User: Which surface of the S23 ribosomal protein from Bacteroidota does this 79-residue minibinder cover?

Target: MSEKKFDIEDRLVEFASEIILFCKDLPTDMTGQYYGNQLLRSGGSSALNFGEAQGTNSNRDYIFKASLSLKELKESRVNLKILTKVNYGNEKRRALLLNEVEQLIKIIATIIKNKKK

Starting binder: HKITADELAAQHPRLAYAIVRFLRRNGFSQERAEKIASVFLAFMAAIANHEADPDGEETEEEAKARNRRHVAEFISLLQ

Folding the sequences together gives this model.
């Protein structure tokens, strides 16, 4: 029993859940619908892919699934940056999501790097 | 062969539970939170099914249209 658990998966599921609430407040125009769709997809996929990595039996398979999660987080970051530039959505929620996605990207990149050793 | 929303939820119970718990904390009833989570998981299942068979029966245009319908339903449930 490690006193530290893999809370990174919990953070990814919380990130996907926060996106749900963020999308509630997006404008309902075509721009809001497009970026809401993209964020819901990428946030959800990042959590699903990392959850699947936890069930793998080899470092190679783990790295593959974790890399897919990382790719989705980078996509989420780009879309959040675009929404920031156009000032779409709740500013406070958007800033919190941007801060969290930056941290999650760094963490998962480090996990992948360490698995390659 | 195709994964359903229920099967996806069973394979990813942390995500399913976290969405419902999160929405409950944000003022949604249990029933409404479960409905929203179900629609979200259906959306994710459809994406996973399309990604697993990109040359299959669903075209890219059909996938985009389905995604738009899912998001519209999702936003309606959030009102």

Reply: It covers a mostly helical face. Target V13, I20, L21, L40, G44 and L48 form a nonpolar centre, bordered by acidic E9, D10 and E14 and by K24, N37 and R41. All structures and binding outcomes here are computed predictions, with no measurement behind them.

User: Each round is compared with the working design, the best so far, beginning with that binder. Where does A18F+F43L stand?

Reply: Behind it in predicted binding. On binder helix 2, F18 keeps alanine's contact with target V13 and reaches D10. On helix 3, F43 lies against target L40 and R41, whereas leucine only grazes L40. Lost coverage may outweigh the added contact, though neither mutation is tested alone.

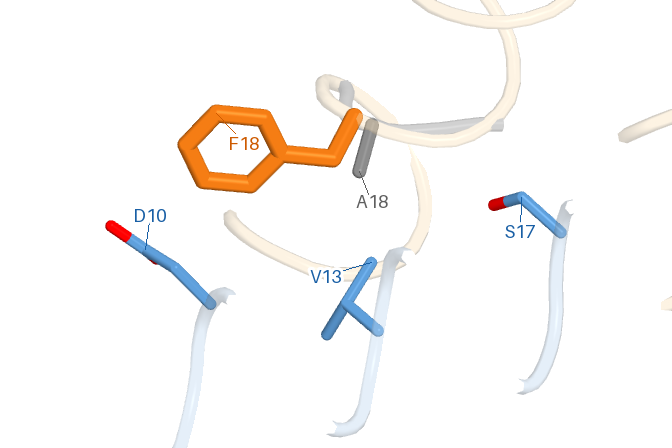
A18F is shown with the old side chain gray, the new one orange, and target D10, V13 and S17 blue. The close-ups each come from a single predicted structure, whose polar contacts are dashed; only those that persist from model to model count as bonds in the text.

User: Does R25Y give better affinity than the working design has?

Reply: No, poorer predicted affinity. Binder R25, on helix 2, forms a salt bridge with target E14, while tyrosine finds no lasting partner. Removing a positive charge beside this acidic edge probably explains the loss.

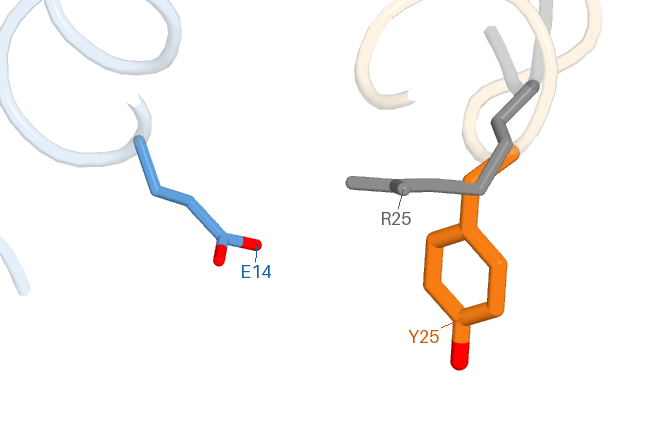
R25Y is shown with target E14.

User: Does F22H+R25K+F28D weaken or strengthen the grip?

Reply: Neither, the modelled grip is essentially unchanged, so the starting binder stays. Binder H22 keeps phenylalanine's contacts and adds hydrogen bonds to target E14 and E18. In the binder's loop, D28 turns packing against target K24 into a salt bridge. Binder K25 loses the bridge to target E14, but binder R21 takes it up, so gains and losses may cancel.

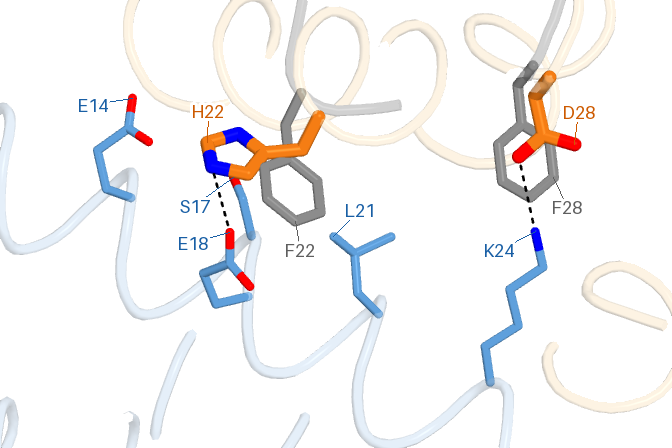
F22H+F28D is shown with target E14, S17, E18, L21 and K24.

User: Label N67T+V71K as gain, loss or neutral for binding.

Reply: A large predicted loss. On binder helix 4, V71 rests against target N37, while lysine only skims Q33 and N37. Binder T67 also gives up a faint contact with N37. Replacing a compact nonpolar group with a flexible, charged one may be costly, but the two effects are not separated.

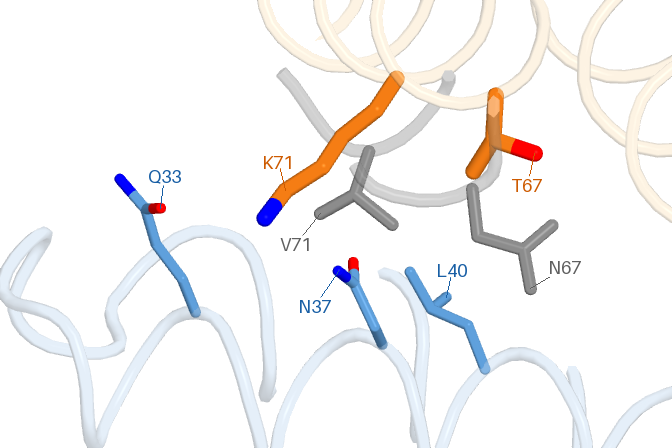
N67T+V71K is shown with target Q33, N37 and L40.

User: Where does R14K+F22V+I75F stand against the working design?

Reply: Far ahead in predicted binding, and it becomes the working design. On binder helix 2, K14 forms salt bridges with target D7 and D10, where arginine pairs with E9 and D10. The smaller V22 keeps target S17 and L21 but leaves E18. On helix 4, F75 reaches target T28 and Q33, where isoleucine has no stable contact.

Nearby, binder I19 gains a backbone hydrogen bond with target S17, binder R21 pairs with target E14, and binder L23 meets target L21. Helix 2 may be settling more closely, but no single mutation can take the credit.

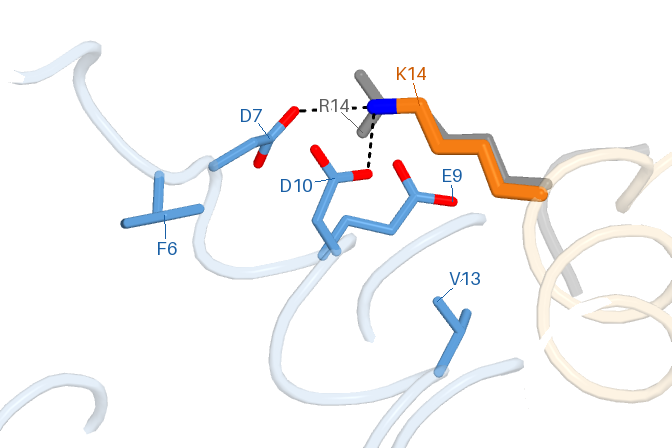
R14K is shown with target F6, D7, E9, D10 and V13.

User: Does L8A+F40Y improve affinity?

Reply: No, computed affinity is poorer. On binder helix 1, alanine loses leucine's contact with target L48. On helix 3, Y40 keeps the ring against target I20, L40 and G44 and adds hydrogen bonds to the backbone of the latter two. These may not repay the lost packing or the cost of taking a hydroxyl out of water.

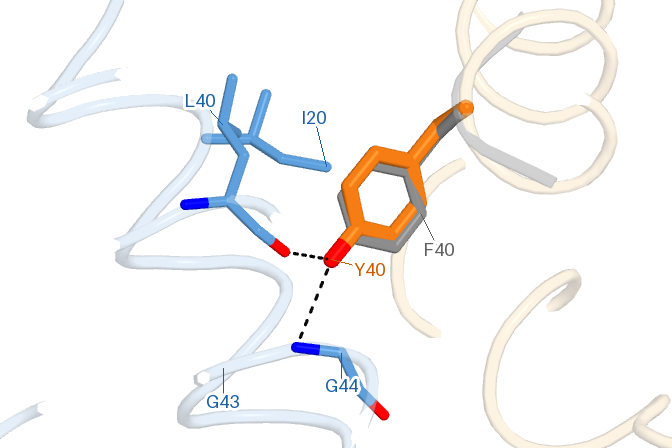
F40Y is shown with target I20, L40, G43 and G44.

User: Does L15M+M44A+F75T weaken or strengthen the grip?

Reply: It greatly weakens the predicted grip. Binder M15 retains leucine's contacts with target V13 and L48. However, binder M44 spans target R41, G44, S45 and L48, while alanine only brushes L48, and binder T75 lets go of target T28 and Q33. Shrinking both side chains plausibly leaves the interface underfilled.

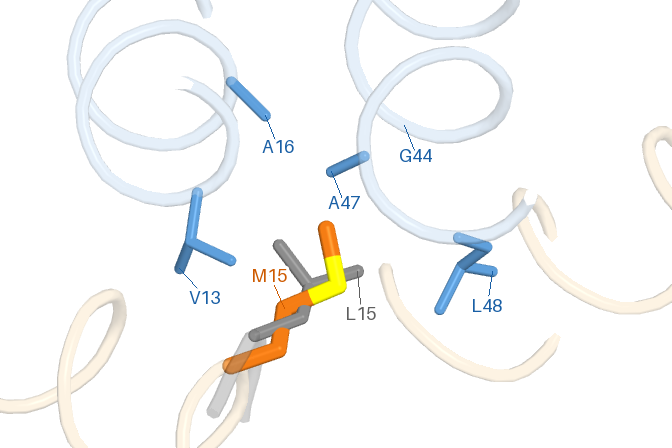
L15M is shown with target V13, A16, G44, A47 and L48.

User: Is I19S+R21N a gain, a loss or neutral?

Reply: Neutral in the predictions, so it is not kept. On binder helix 2, S19 trades contact with target I20 for an extra hydrogen bond to S17, and binder N21 loses the salt bridge to target E14. Binder L23 shifts onto target I20, which may compensate.

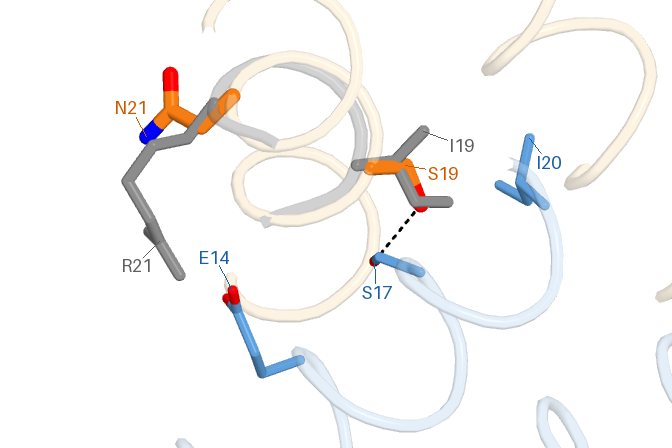
I19S+R21N is shown with target E14, S17 and I20.

User: How does A46G+A48I compare with the working design?

Reply: It is ahead in predicted binding, and both helix 3 mutations carry forward. Neither original alanine holds a target contact, nor does G46, and binder I48 only just reaches target L48. Binder V22 and L23 even lose contact with target L21. The contacts do not explain this gain.

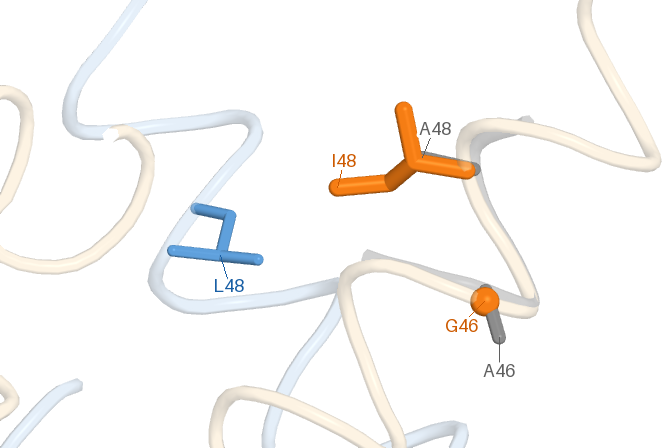
A46G+A48I is shown with target L48.

User: Does F75R give better affinity?

Reply: No, expected affinity is about equal, and F75 stays. Its ring lies against target T28, G32 and Q33, whereas arginine hydrogen-bonds to the backbone of target C23 and L26. This edge, where a helix meets a loop, seems to accept either packing or a long hydrogen-bond donor.

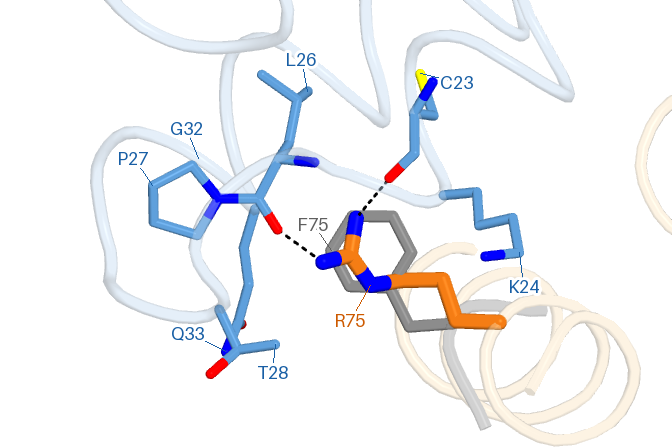
F75R is shown with target C23, K24, L26, P27, T28, G32 and Q33.

User: Does N26D loosen or tighten the grip?

Reply: Neither, by prediction, so N26 stays. At the end of binder helix 2, aspartate keeps the contact with target L21 and replaces a hydrogen bond to R93 with salt bridges to K24 and R93. Charge pairs at a rim may add little because water competes for them.

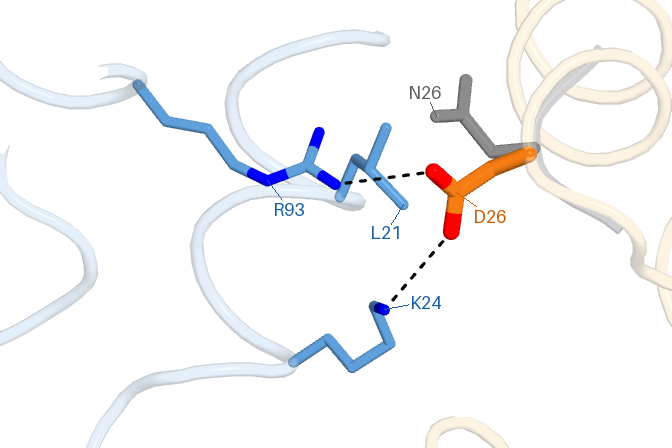
N26D is shown with target L21, K24 and R93.

User: Label F74I as gain, loss or neutral.

Reply: A predicted gain, and it joins the working design. Binder F74 contacts target I20 and L40, while isoleucine merely grazes L40. Its helix 4 neighbours gain, however: V71 reaches target L40, F75 target G36, and L78 target I20. The smaller side chain may let the whole helix sit better.

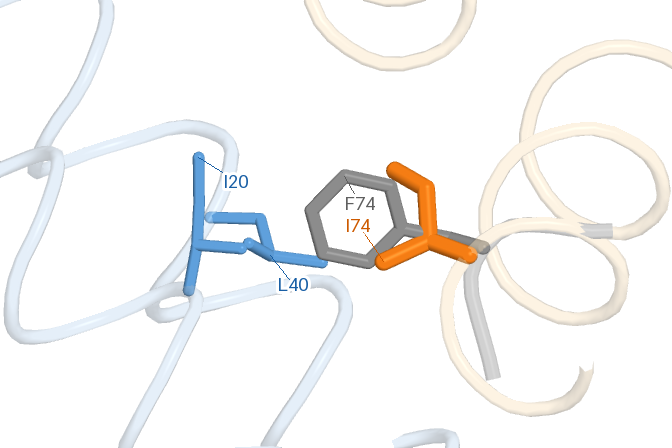
F74I is shown with target I20 and L40.

User: Where does E31A+N67D stand?

Reply: Level in modelled binding, leaving the working design unchanged. Binder position 31, on helix 3, has no lasting target contact with either residue, and position 67 only brushes target N37 before and after. Both seem peripheral in this pairing.

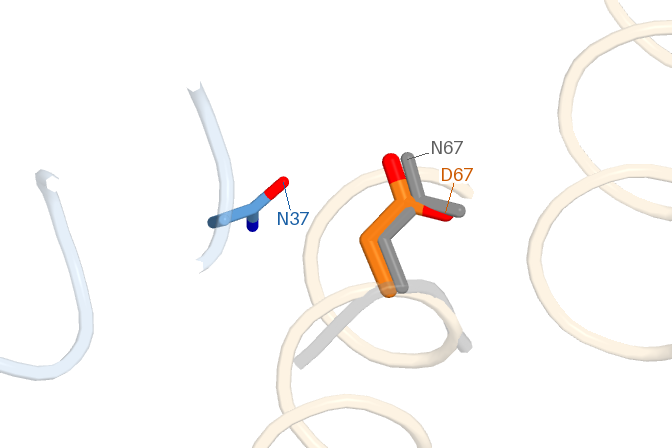
N67D is shown with target N37.

User: Does F75K+L78I raise affinity?

Reply: No, predicted affinity is about equal, and neither is kept. Binder F75 now covers target C23, L26, T28, G32, Q33 and G36, which lysine exchanges for a hydrogen bond to the L26 backbone. Binder I78 holds target I20 and K24 but loses C23 and a backbone hydrogen bond with K24. As with arginine at 75, a polar bond may offset lost packing.

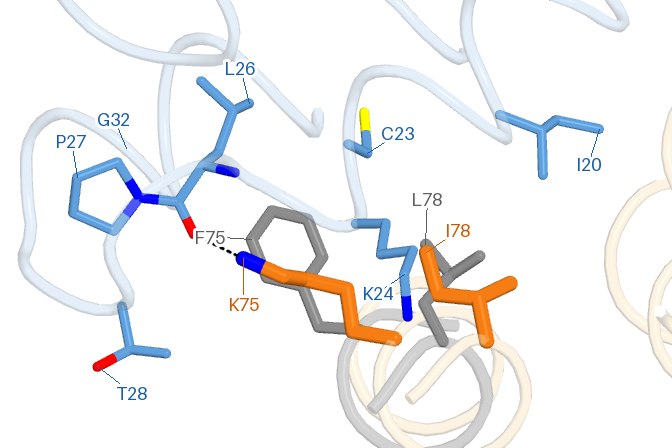
F75K+L78I is shown with target I20, C23, K24, L26, P27, T28 and G32.

User: Does R21N+M44P weaken or strengthen the grip?

Reply: It sharply weakens the computed grip. Binder N21 loses the bridge to target E14, and binder P44 keeps target L48 but abandons G44 and S45. Proline lacks a backbone hydrogen-bond donor and may also distort helix 3. R21N is tolerated alongside I19S, which casts suspicion on M44P without isolating it.

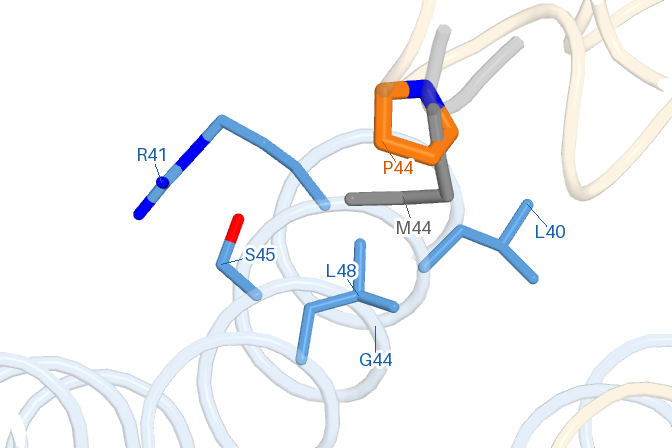
M44P is shown with target L40, R41, G44, S45 and L48.

User: Is A72L+F75L a gain, a loss or neutral?

Reply: Neutral for predicted binding, so the working design stays. On binder helix 4, L72 firms up alanine's faint contact with target Q33, while L75 retains only target C23 from the ring's broad patch. One leucine may compensate for the other, or that patch may contribute less than its size suggests.

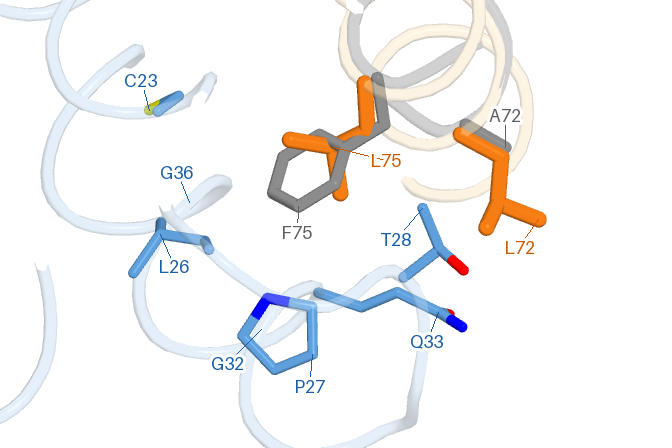
A72L+F75L is shown with target C23, L26, P27, T28, G32, Q33 and G36.

User: Where does L15K+I19L+F43W stand against the working design?

Reply: Far behind in predicted binding. Beforehand, binder L15 contacts target V13 and L48, I19 meets target S17 and I20, and F43 covers target N37, L40 and R41. The variant cannot be placed reliably on the target, so its contacts are unknown. Burying lysine's charge in a nonpolar patch is one possible cause, but all three mutations may contribute.

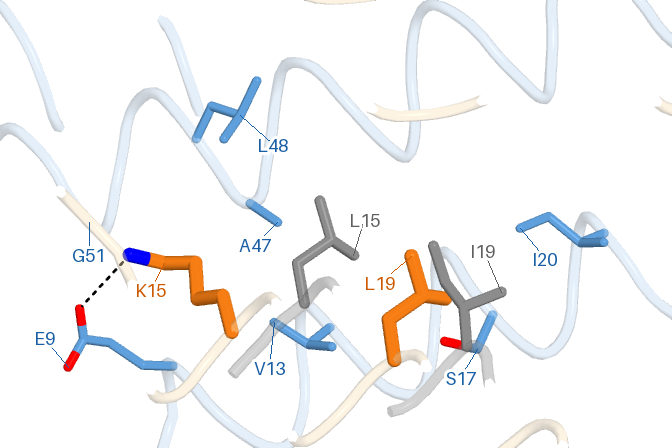
L15K+I19L is shown with target E9, V13, S17, I20, A47, L48 and G51.

User: Does K14V give better affinity?

Reply: No, computed affinity is about equal, and K14 stays. Valine keeps the contact with target V13 but loses E9 and the salt bridges to D7 and D10. Those bridges apparently bring little net benefit, perhaps because the charges are equally well served by water.

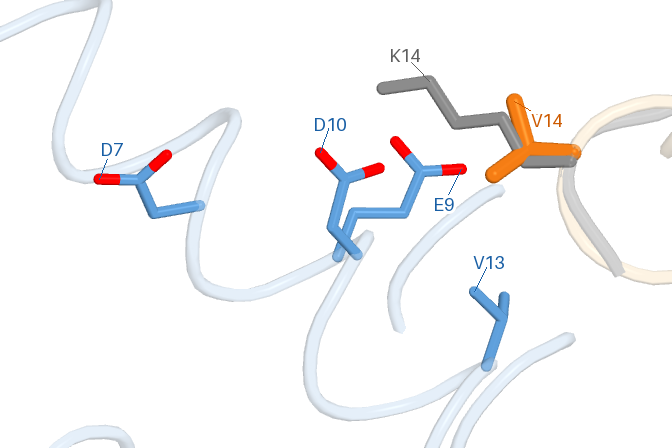
K14V is shown with target D7, E9, D10 and V13.

User: Does R25P+F40I+F43W loosen or tighten the grip?

Reply: It loosens the predicted grip and is not kept. Binder P25 loses salt bridges to target E14 and E18 and may strain helix 2. Binder I40 retains target I20 but no longer reaches L40 or G44. Binder W43 meets target N37, L40 and R41, as phenylalanine does. Lost charge pairing and thinner central packing could both matter.

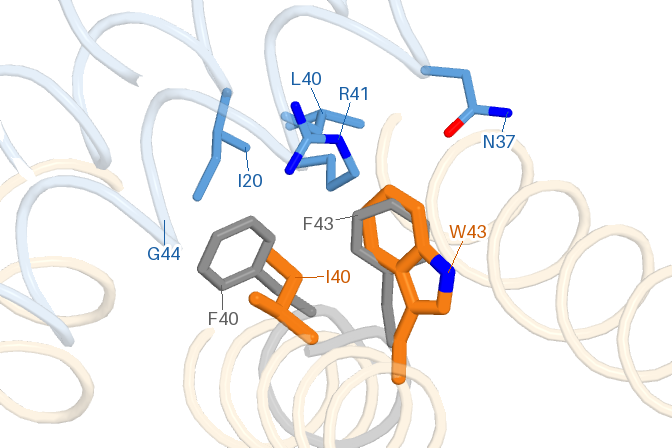
F40I+F43W is shown with target I20, N37, L40, R41 and G44.

User: Which design is best overall?

Reply: The one carrying R14K+F22V+A46G+A48I+F74I+I75F. Its predicted binding is far better than the starting binder's, and its interface is modelled with confidence.

Final binder: HKITADELAAQHPKLAYAIVRVLRRNGFSQERAEKIASVFLAFMAGIINHEADPDGEETEEEAKARNRRHVAEIFSLLQ

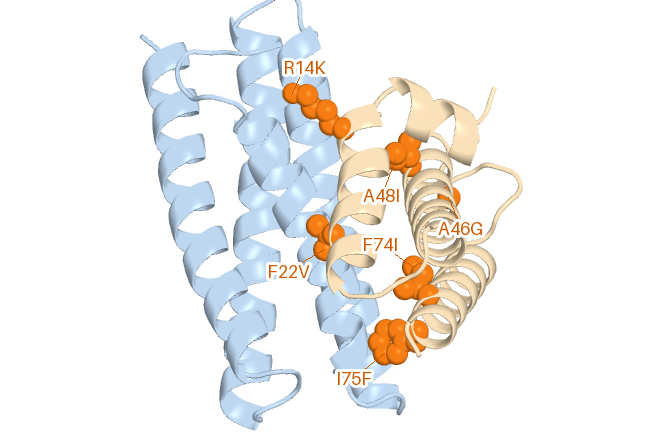
The final complex shows the target in pale blue and the binder in pale orange, with side chains that differ from the start as orange spheres.

User: What does this target want from a binder?

Reply: The predictions favor nonpolar coverage of the target's centre: binder L8 and L15 against target L48, aromatic rings at binder 40 and 43 around target L40, a long side chain like binder M44 across target G44 and S45, and compact binder V71 beside target N37. Most of that evidence comes from combined mutations. On helix 4 they favor isoleucine over phenylalanine at 74, apparently because its neighbours then fit better. They also favor an arginine facing target E14, as binder R25 provides. Binder V22, G46 and I48 belong to favored combinations, with their separate effects unknown.

The rim is more permissive. Binder 14 accepts lysine or valine, 26 asparagine or aspartate, and 75 phenylalanine or arginine, as well as lysine or leucine in the pairs tried. Extra salt bridges there need not improve predicted binding. The predictions argue against combinations that shrink central side chains, put lysine at binder 15 or 71, or place proline in the contacting helices.